The target is a DinB family protein from Gemmatimonadota.

Target sequence: MSRPDPSEHAAYYSRYIDLVPEGDVPRTLATQMDETQALLASVPPDRETYRYAPGKWSIRQVVGHLIDTERVFAFRSLWFARAAGSALPSMEQNEWAEVSNAGSRALTELRDEWAALRRDTVAMLRGFDDEAWTCTGVASDSPISVRACAWIIAGHELWHRRGLVRDYGVG

Starting nanobody, numbered sequentially: QVQLQESGGGLVQPGGSLRLSCAASGSTLIPKFMGWYRQPPGKQREWVATITKNKKEFYADSVKGRFAISRDNAKNTVYLQMNDLKPEDTAVYYCNARARKYMSWGQGTQVTVSS

In silico complex, binder last:
Amino acid sequence: MSRPDPSEHAAYYSRYIDLVPEGDVPRTLATQMDETQALLASVPPDRETYRYAPGKWSIRQVVGHLIDTERVFAFRSLWFARAAGSALPSMEQNEWAEVSNAGSRALTELRDEWAALRRDTVAMLRGFDDEAWTCTGVASDSPISVRACAWIIAGHELWHRRGLVRDYGVG
Amino acid sequence: QVQLQESGGGLVQPGGSLRLSCAASGSTLIPKFMGWYRQPPGKQREWVATITKNKKEFYADSVKGRFAISRDNAKNTVYLQMNDLKPEDTAVYYCNARARKYMSWGQGTQVTVSS
Repeated sequence: MSRPDPSEHAAYYSRYIDLVPEGDVPRTLATQMDETQALLASVPPDRETYRYAPGKWSIRQVVGHLIDTERVFAFRSLWFARAAGSALPSMEQNEWAEVSNAGSRALTELRDEWAALRRDTVAMLRGFDDEAWTCTGVASDSPISVRACAWIIAGHELWHRRGLVRDYGVG
Repeated sequence: QVQLQESGGGLVQPGGSLRLSCAASGSTLIPKFMGWYRQPPGKQREWVATITKNKKEFYADSVKGRFAISRDNAKNTVYLQMNDLKPEDTAVYYCNARARKYMSWGQGTQVTVSS
């Protein structure tokens, strides 16, 4: 499956999509999860609640956000693959992080949840035929294709992984 | 598979108006989404506006307030009313639609805004 055309998503998402190598996105997502899990396994228990500056998320909250975002984009991909005719709402990530319990959940619990979610995401994406991948709907007041959703999941994870290494000292 | 035919493009002066039409045929189903995209000279294709089957409208920031998308479900036709046109609106305008499994695209209609 080829990289989405820029017209298949809001310009903002290019920052994530551009990080993803060309290739089979379901396979990329499976391989990426192994790498990200290995990175998170290096986080000592007393560092899981670390924030590198006031107002920034803890490591737990970053992972919770990654889980939430994958669920949202996986659902968007399903919705548009099935030719659903309704536009989907935006995700208010800061409000979601505020009301989430991710910061009070152990990182091992979050990691287990995310690994299970990733297996489900990959299985769903592998079930799409070639025509489904280029189907487009509206989410967050902008067009988005099924394949753009998949590439955003991969790239958004890579973006935050870079931040975890750079700003939180993970790994 | 839905077939799409655009019409209504042309040459217009800045500040002027044009109305584009796109008729869908080849299916009895009312398309779930119909929309307009454009490709300016030497640039990548960009989204302009989308309208759902229930006539909810979405616009790119660059055209919000100047362009109005509408649809006639009985005729399976989508329209784009373009007002206060600017030179940067010069592009080939494409419609798209999805009624069932596949997305369909028109061949495009040229809009030129020249001083």

All structures and binding effects here are a model's predictions, presumably reasonable but not measured.

## Round 1: F58M

The binder's F58, in CDR2, rests against target residues A87, V138 and D141. What does F58M do?

Prediction: The variant is expected to be a weaker binder, so the starting design remains the parent sequence. No reliable pose emerges; perhaps flexible methionine cannot replace the ring's broad surface.

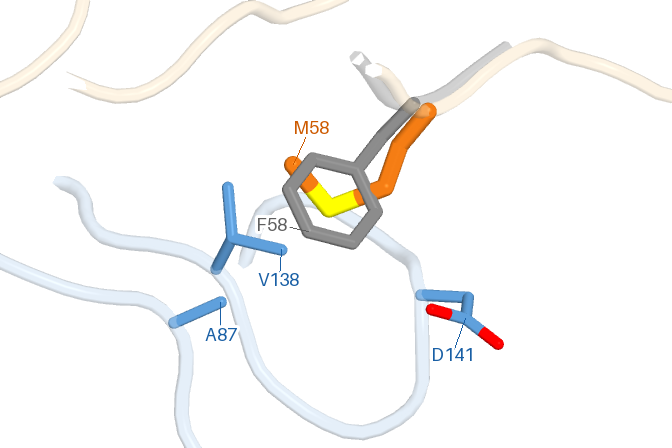
F58M near target A87, V138 and D141, with the old side chain gray, the new one orange and target residues blue. Here and below, any dashes link polar atoms that lie close in one sampled model; some don't hold up in repeat predictions, and the text doesn't count them.

## Round 2: R100K and Y102F

In the binder's CDR3, R100 grazes target A83, and Y102 lies against target E131. How do R100K and Y102F fare together?

Prediction: Predicted binding is weaker, and both are dropped. The binder's placement is uncertain, and neither substitution can be blamed alone.

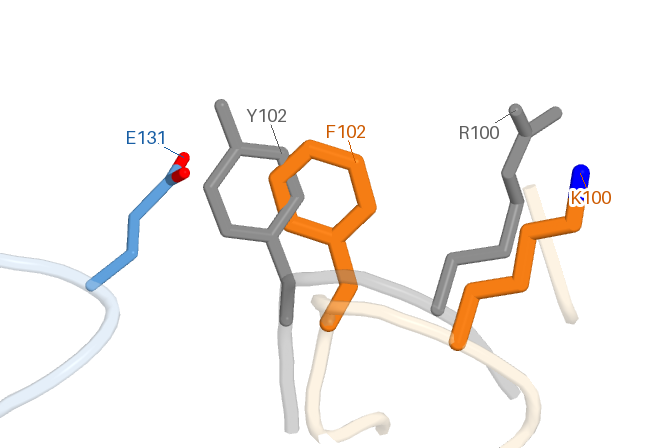
R100K and Y102F, with target E131.

## Round 3: Y102W

What if Y102W alone enlarges the ring touching target E131?

Prediction: This design is predicted to bind worse, so Y102 stays. The bulkier indole may fit poorly, though there is no dependable pose to check.

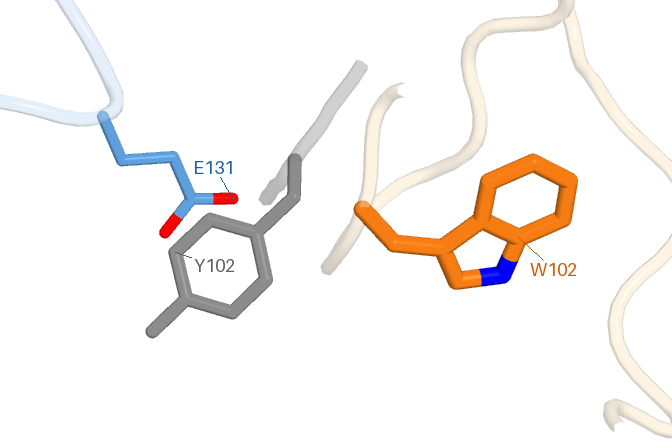
Y102W beside target E131.

## Round 4: K32R and R98F

K32 in CDR1 touches target G85. R98 in CDR3 hydrogen-bonds to the target backbone at F80 and A81 and contacts A83 and C135. What follows from K32R with R98F?

Prediction: The modelled interface deteriorates, and the parent sequence stands. No convincing complex forms. Phenylalanine cannot make arginine's hydrogen bonds, a plausible cause, although K32R may contribute.

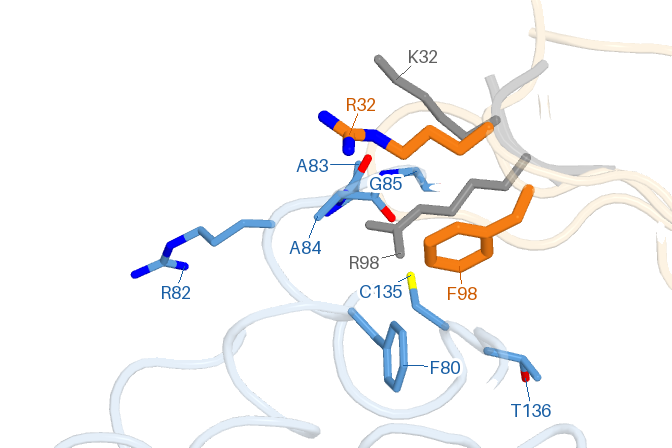
K32R and R98F laid onto the parent's pose, near target F80, A83, G85 and C135.

## Round 5: T52S and K101M

T52 in CDR2 only brushes target G85, while K101 in CDR3 forms a salt bridge with target D129. What is the effect of T52S plus K101M?

Prediction: A weaker binder is expected, and neither is kept. The pose is unresolved. Losing the charge that pairs with D129 may be responsible, but that change is not tested alone.

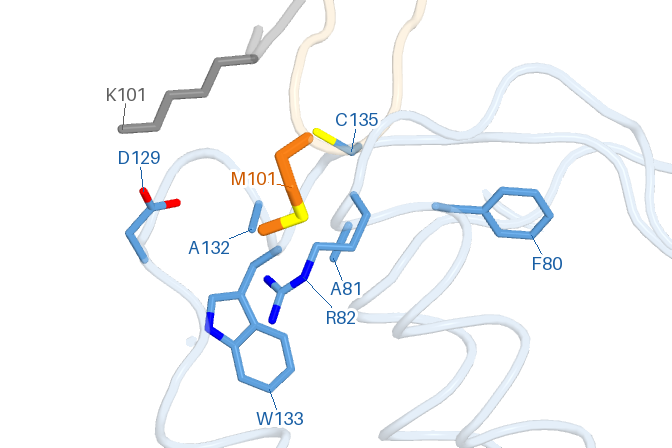
K101M laid onto the parent's pose, near target R82, D129 and W133.

## Round 6: T52Y

T52Y puts a large aromatic side chain where threonine scarcely reaches target G85. How does the design respond?

Prediction: Predicted binding is far stronger, and T52Y enters the parent sequence. Y52 lies across target G85, S86, A87 and V138 and hydrogen-bonds to the V138 backbone. Binder K32 gains a hydrogen bond to the target's A83 backbone, while binder F33 loses touch with G85 and V138. Tyrosine probably helps by spanning from the target's loop to its neighbouring strand.

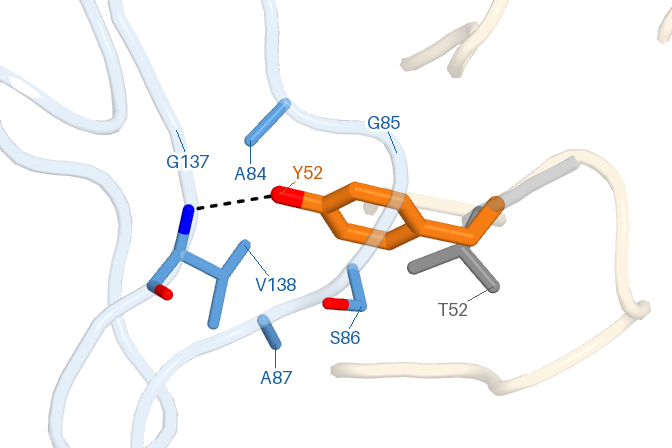
T52Y among target G85, S86, A87 and V138.

## Round 7: Y52H

Y52 now contacts the target's G85–A87 loop and bonds to its V138 backbone. What happens with Y52H?

Prediction: The variant is predicted to bind far worse, so Y52 remains. The binder cannot be placed reliably. Histidine is smaller and more polar, and probably cannot cover the same surface or reach the same backbone partner.

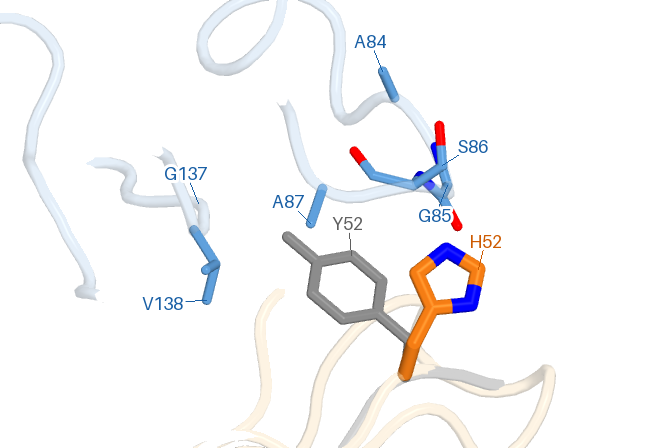
Y52H laid onto the parent's pose, near target G85, S86, A87 and V138.

## Round 8: Y102L

Y102 leans on E131 in a target helix. Does removing the ring with Y102L matter?

Prediction: Predicted binding is about the same, and the parent sequence keeps Y102. Leucine also touches E131, suggesting that this contact needs neither an aromatic ring nor a hydroxyl.

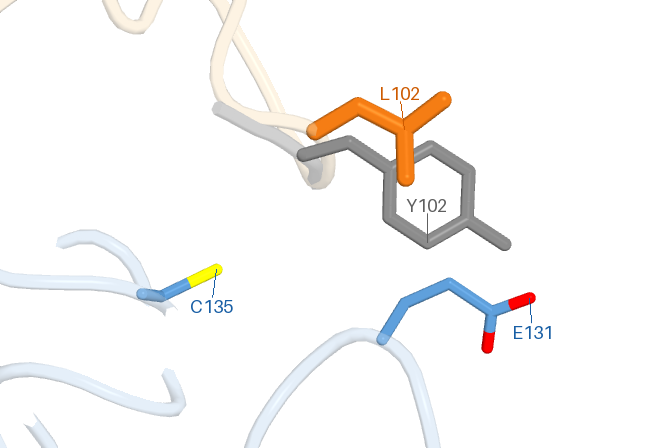
Y102L with target E131 and C135.

## Round 9: K101R

K101 pairs with the negative charge of target D129. What does K101R change?

Prediction: The modelled interface is essentially as good as before, and K101 is retained. Arginine makes the same salt bridge, so either positive side chain appears to serve.

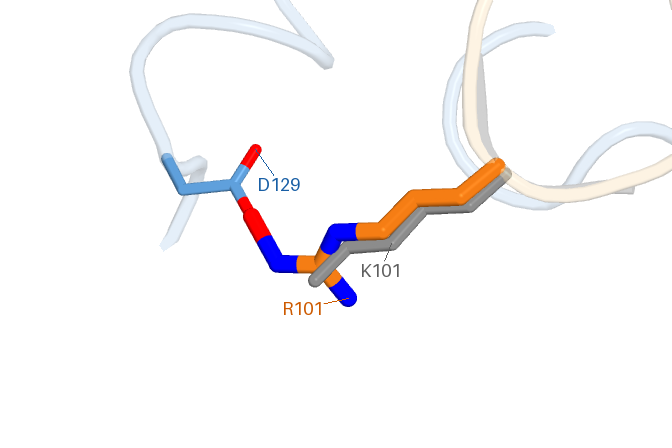
K101R beside target D129.

## Round 10: F58L

F58 sits against target A87, V138 and D141. With Y52 now present, how does F58L fare?

Prediction: It is expected to be a far weaker binder and is set aside. As with methionine, no trustworthy pose results. Hydrophobicity alone seems insufficient here, and the flat ring may be what counts.

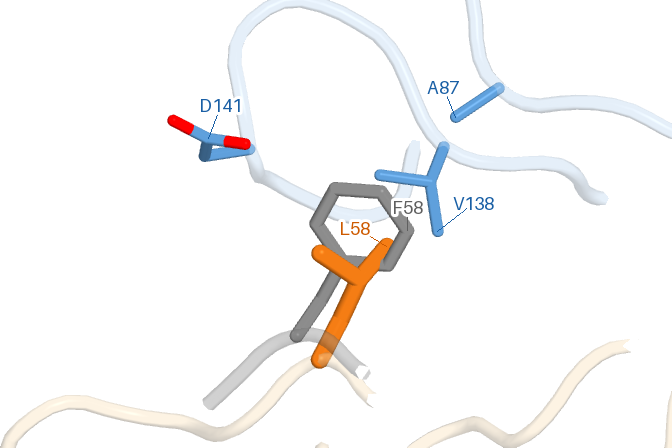
F58L near target A87, V138 and D141.

## Round 11: Y52F

Y52 covers target G85, S86, A87 and V138 and hydrogen-bonds to the last of these. What comes of deleting its hydroxyl with Y52F?

Prediction: Predicted binding is weaker, so tyrosine stays. F52 keeps the packing but lacks the bond to V138. Binder K32 also loses its bond to target A83, while binder R98 gains one to the target's T136 backbone. The hydroxyl probably adds an anchor that the ring alone cannot supply.

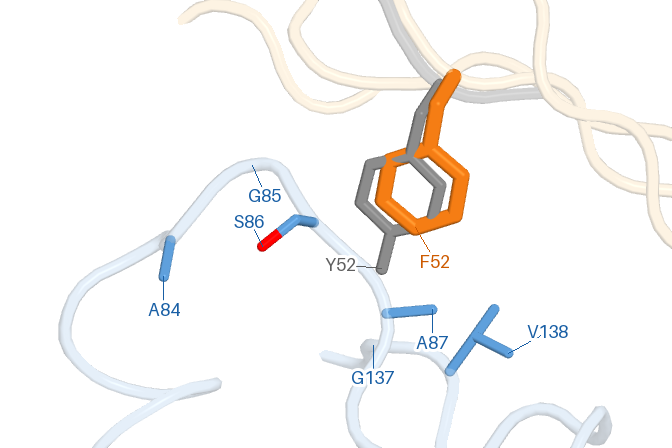
Y52F among target G85, S86, A87 and V138.

## Round 12: R98I

R98 bonds to the backbone of target F80 and A81 and lies along A83 and C135. What does R98I do?

Prediction: The modelled interface deteriorates sharply, and R98 is retained. No well-defined pose remains. Isoleucine is short and its side chain donates no hydrogen bonds, which suggests that arginine's reach and polar tip matter.

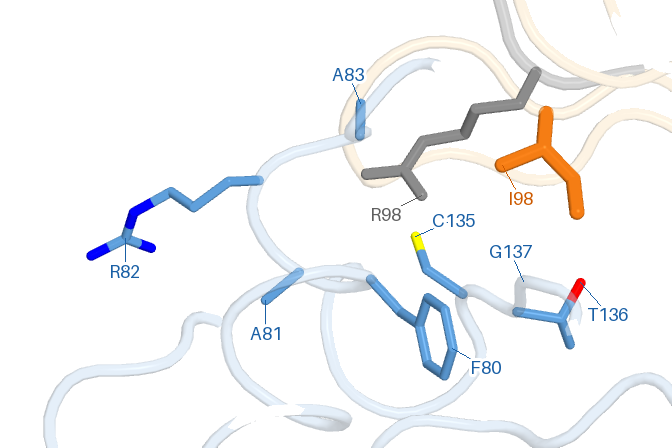
R98I laid onto the parent's pose, near target F80, A81, A83 and C135.

## Round 13: K32I and F33W

In CDR1, K32 bonds to the target's A83 backbone and touches G85, while F33 contacts target G137. How do K32I and F33W fare together?

Prediction: The design is predicted to bind better and becomes the parent sequence. I32 gives up the hydrogen bond but nestles against A83 and G85. W33 contacts target T136 and bonds to its backbone, and binder K101 picks up contact with target E131. The indole NH and isoleucine's nonpolar packing may both help, but their contributions cannot be separated.

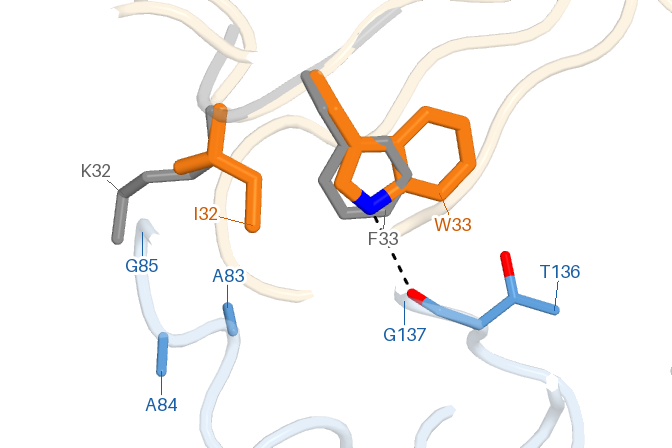
K32I and F33W near target A83, G85, T136 and G137.

## Round 14: Y52Q and R100F

Y52 bridges the target's G85–A87 loop and V138, whereas R100 only skims target A83. What results from Y52Q with R100F?

Prediction: Predicted binding is much weaker, and the parent sequence is unchanged. The model finds no dependable arrangement. Losing tyrosine's ring would fit the earlier results at position 52, though R100F may share responsibility.

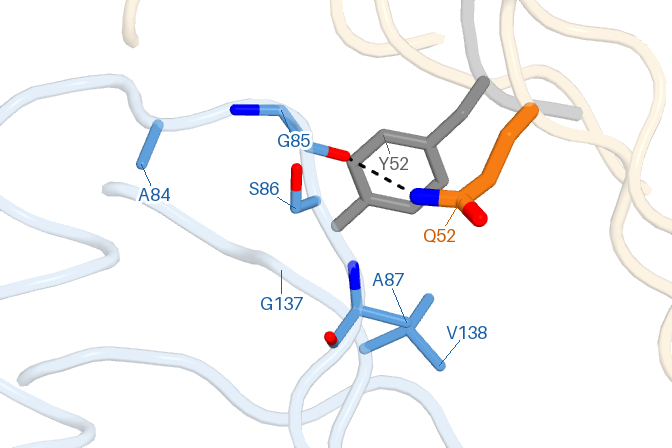
Y52Q near target G85, S86, A87 and V138.

## Round 15: T50G and Y102T

T50 in CDR2 touches target V138, and Y102 touches target E131. What happens when T50G and Y102T shrink both?

Prediction: A far weaker binder is expected, and both substitutions are discarded. T102 still meets E131, but G50 makes no lasting target contact. Binder W33 loses its bond and packing with target T136 and touches V138 instead. Glycine may leave a gap that lets W33 shift, although Y102T cannot be ruled out.

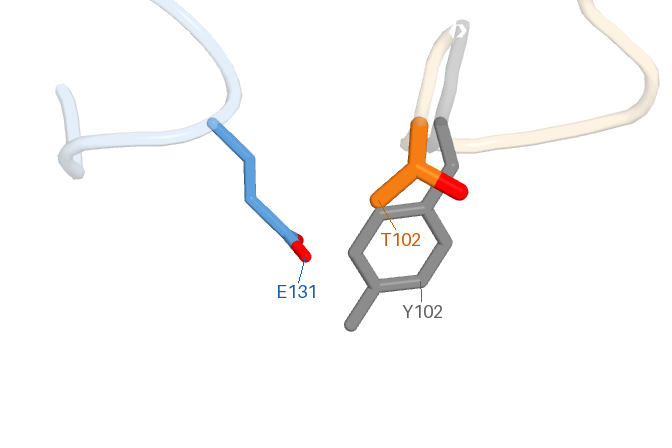
Y102T beside target E131.

## What the predictions favor

The best design carries K32I, F33W and T52Y and is predicted to bind far better than the start, with a confidently modelled interface.

Final sequence: QVQLQESGGGLVQPGGSLRLSCAASGSTLIPIWMGWYRQPPGKQREWVATIYKNKKEFYADSVKGRFAISRDNAKNTVYLQMNDLKPEDTAVYYCNARARKYMSWGQGTQVTVSS

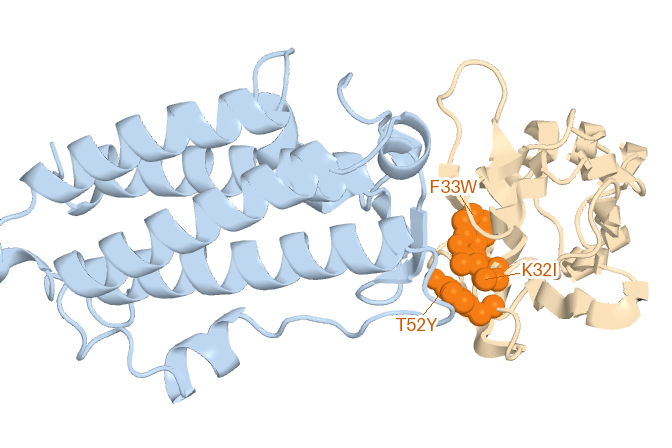
The final complex, with the target pale blue, the binder pale orange and side chains that differ from the start as orange spheres.

The predictions favor a binder that covers the target's A83–A87 loop and T136–V138 strand while hydrogen-bonding to exposed backbone. On the binder, that means tyrosine at 52 for its ring and hydroxyl, phenylalanine at 58 for flat packing, and arginine at 98 to reach target F80 and A81. Isoleucine at 32 and tryptophan at 33 are favored as a pair. Position 101 accepts lysine or arginine opposite target D129, and 102 accepts tyrosine or leucine.

The predictions argue against histidine or phenylalanine in place of Y52, aliphatic replacements for F58, nonpolar replacements for R98, and tryptophan at 102. Keeping T50 and the charge at 101 also looks prudent, though that evidence comes only from paired substitutions.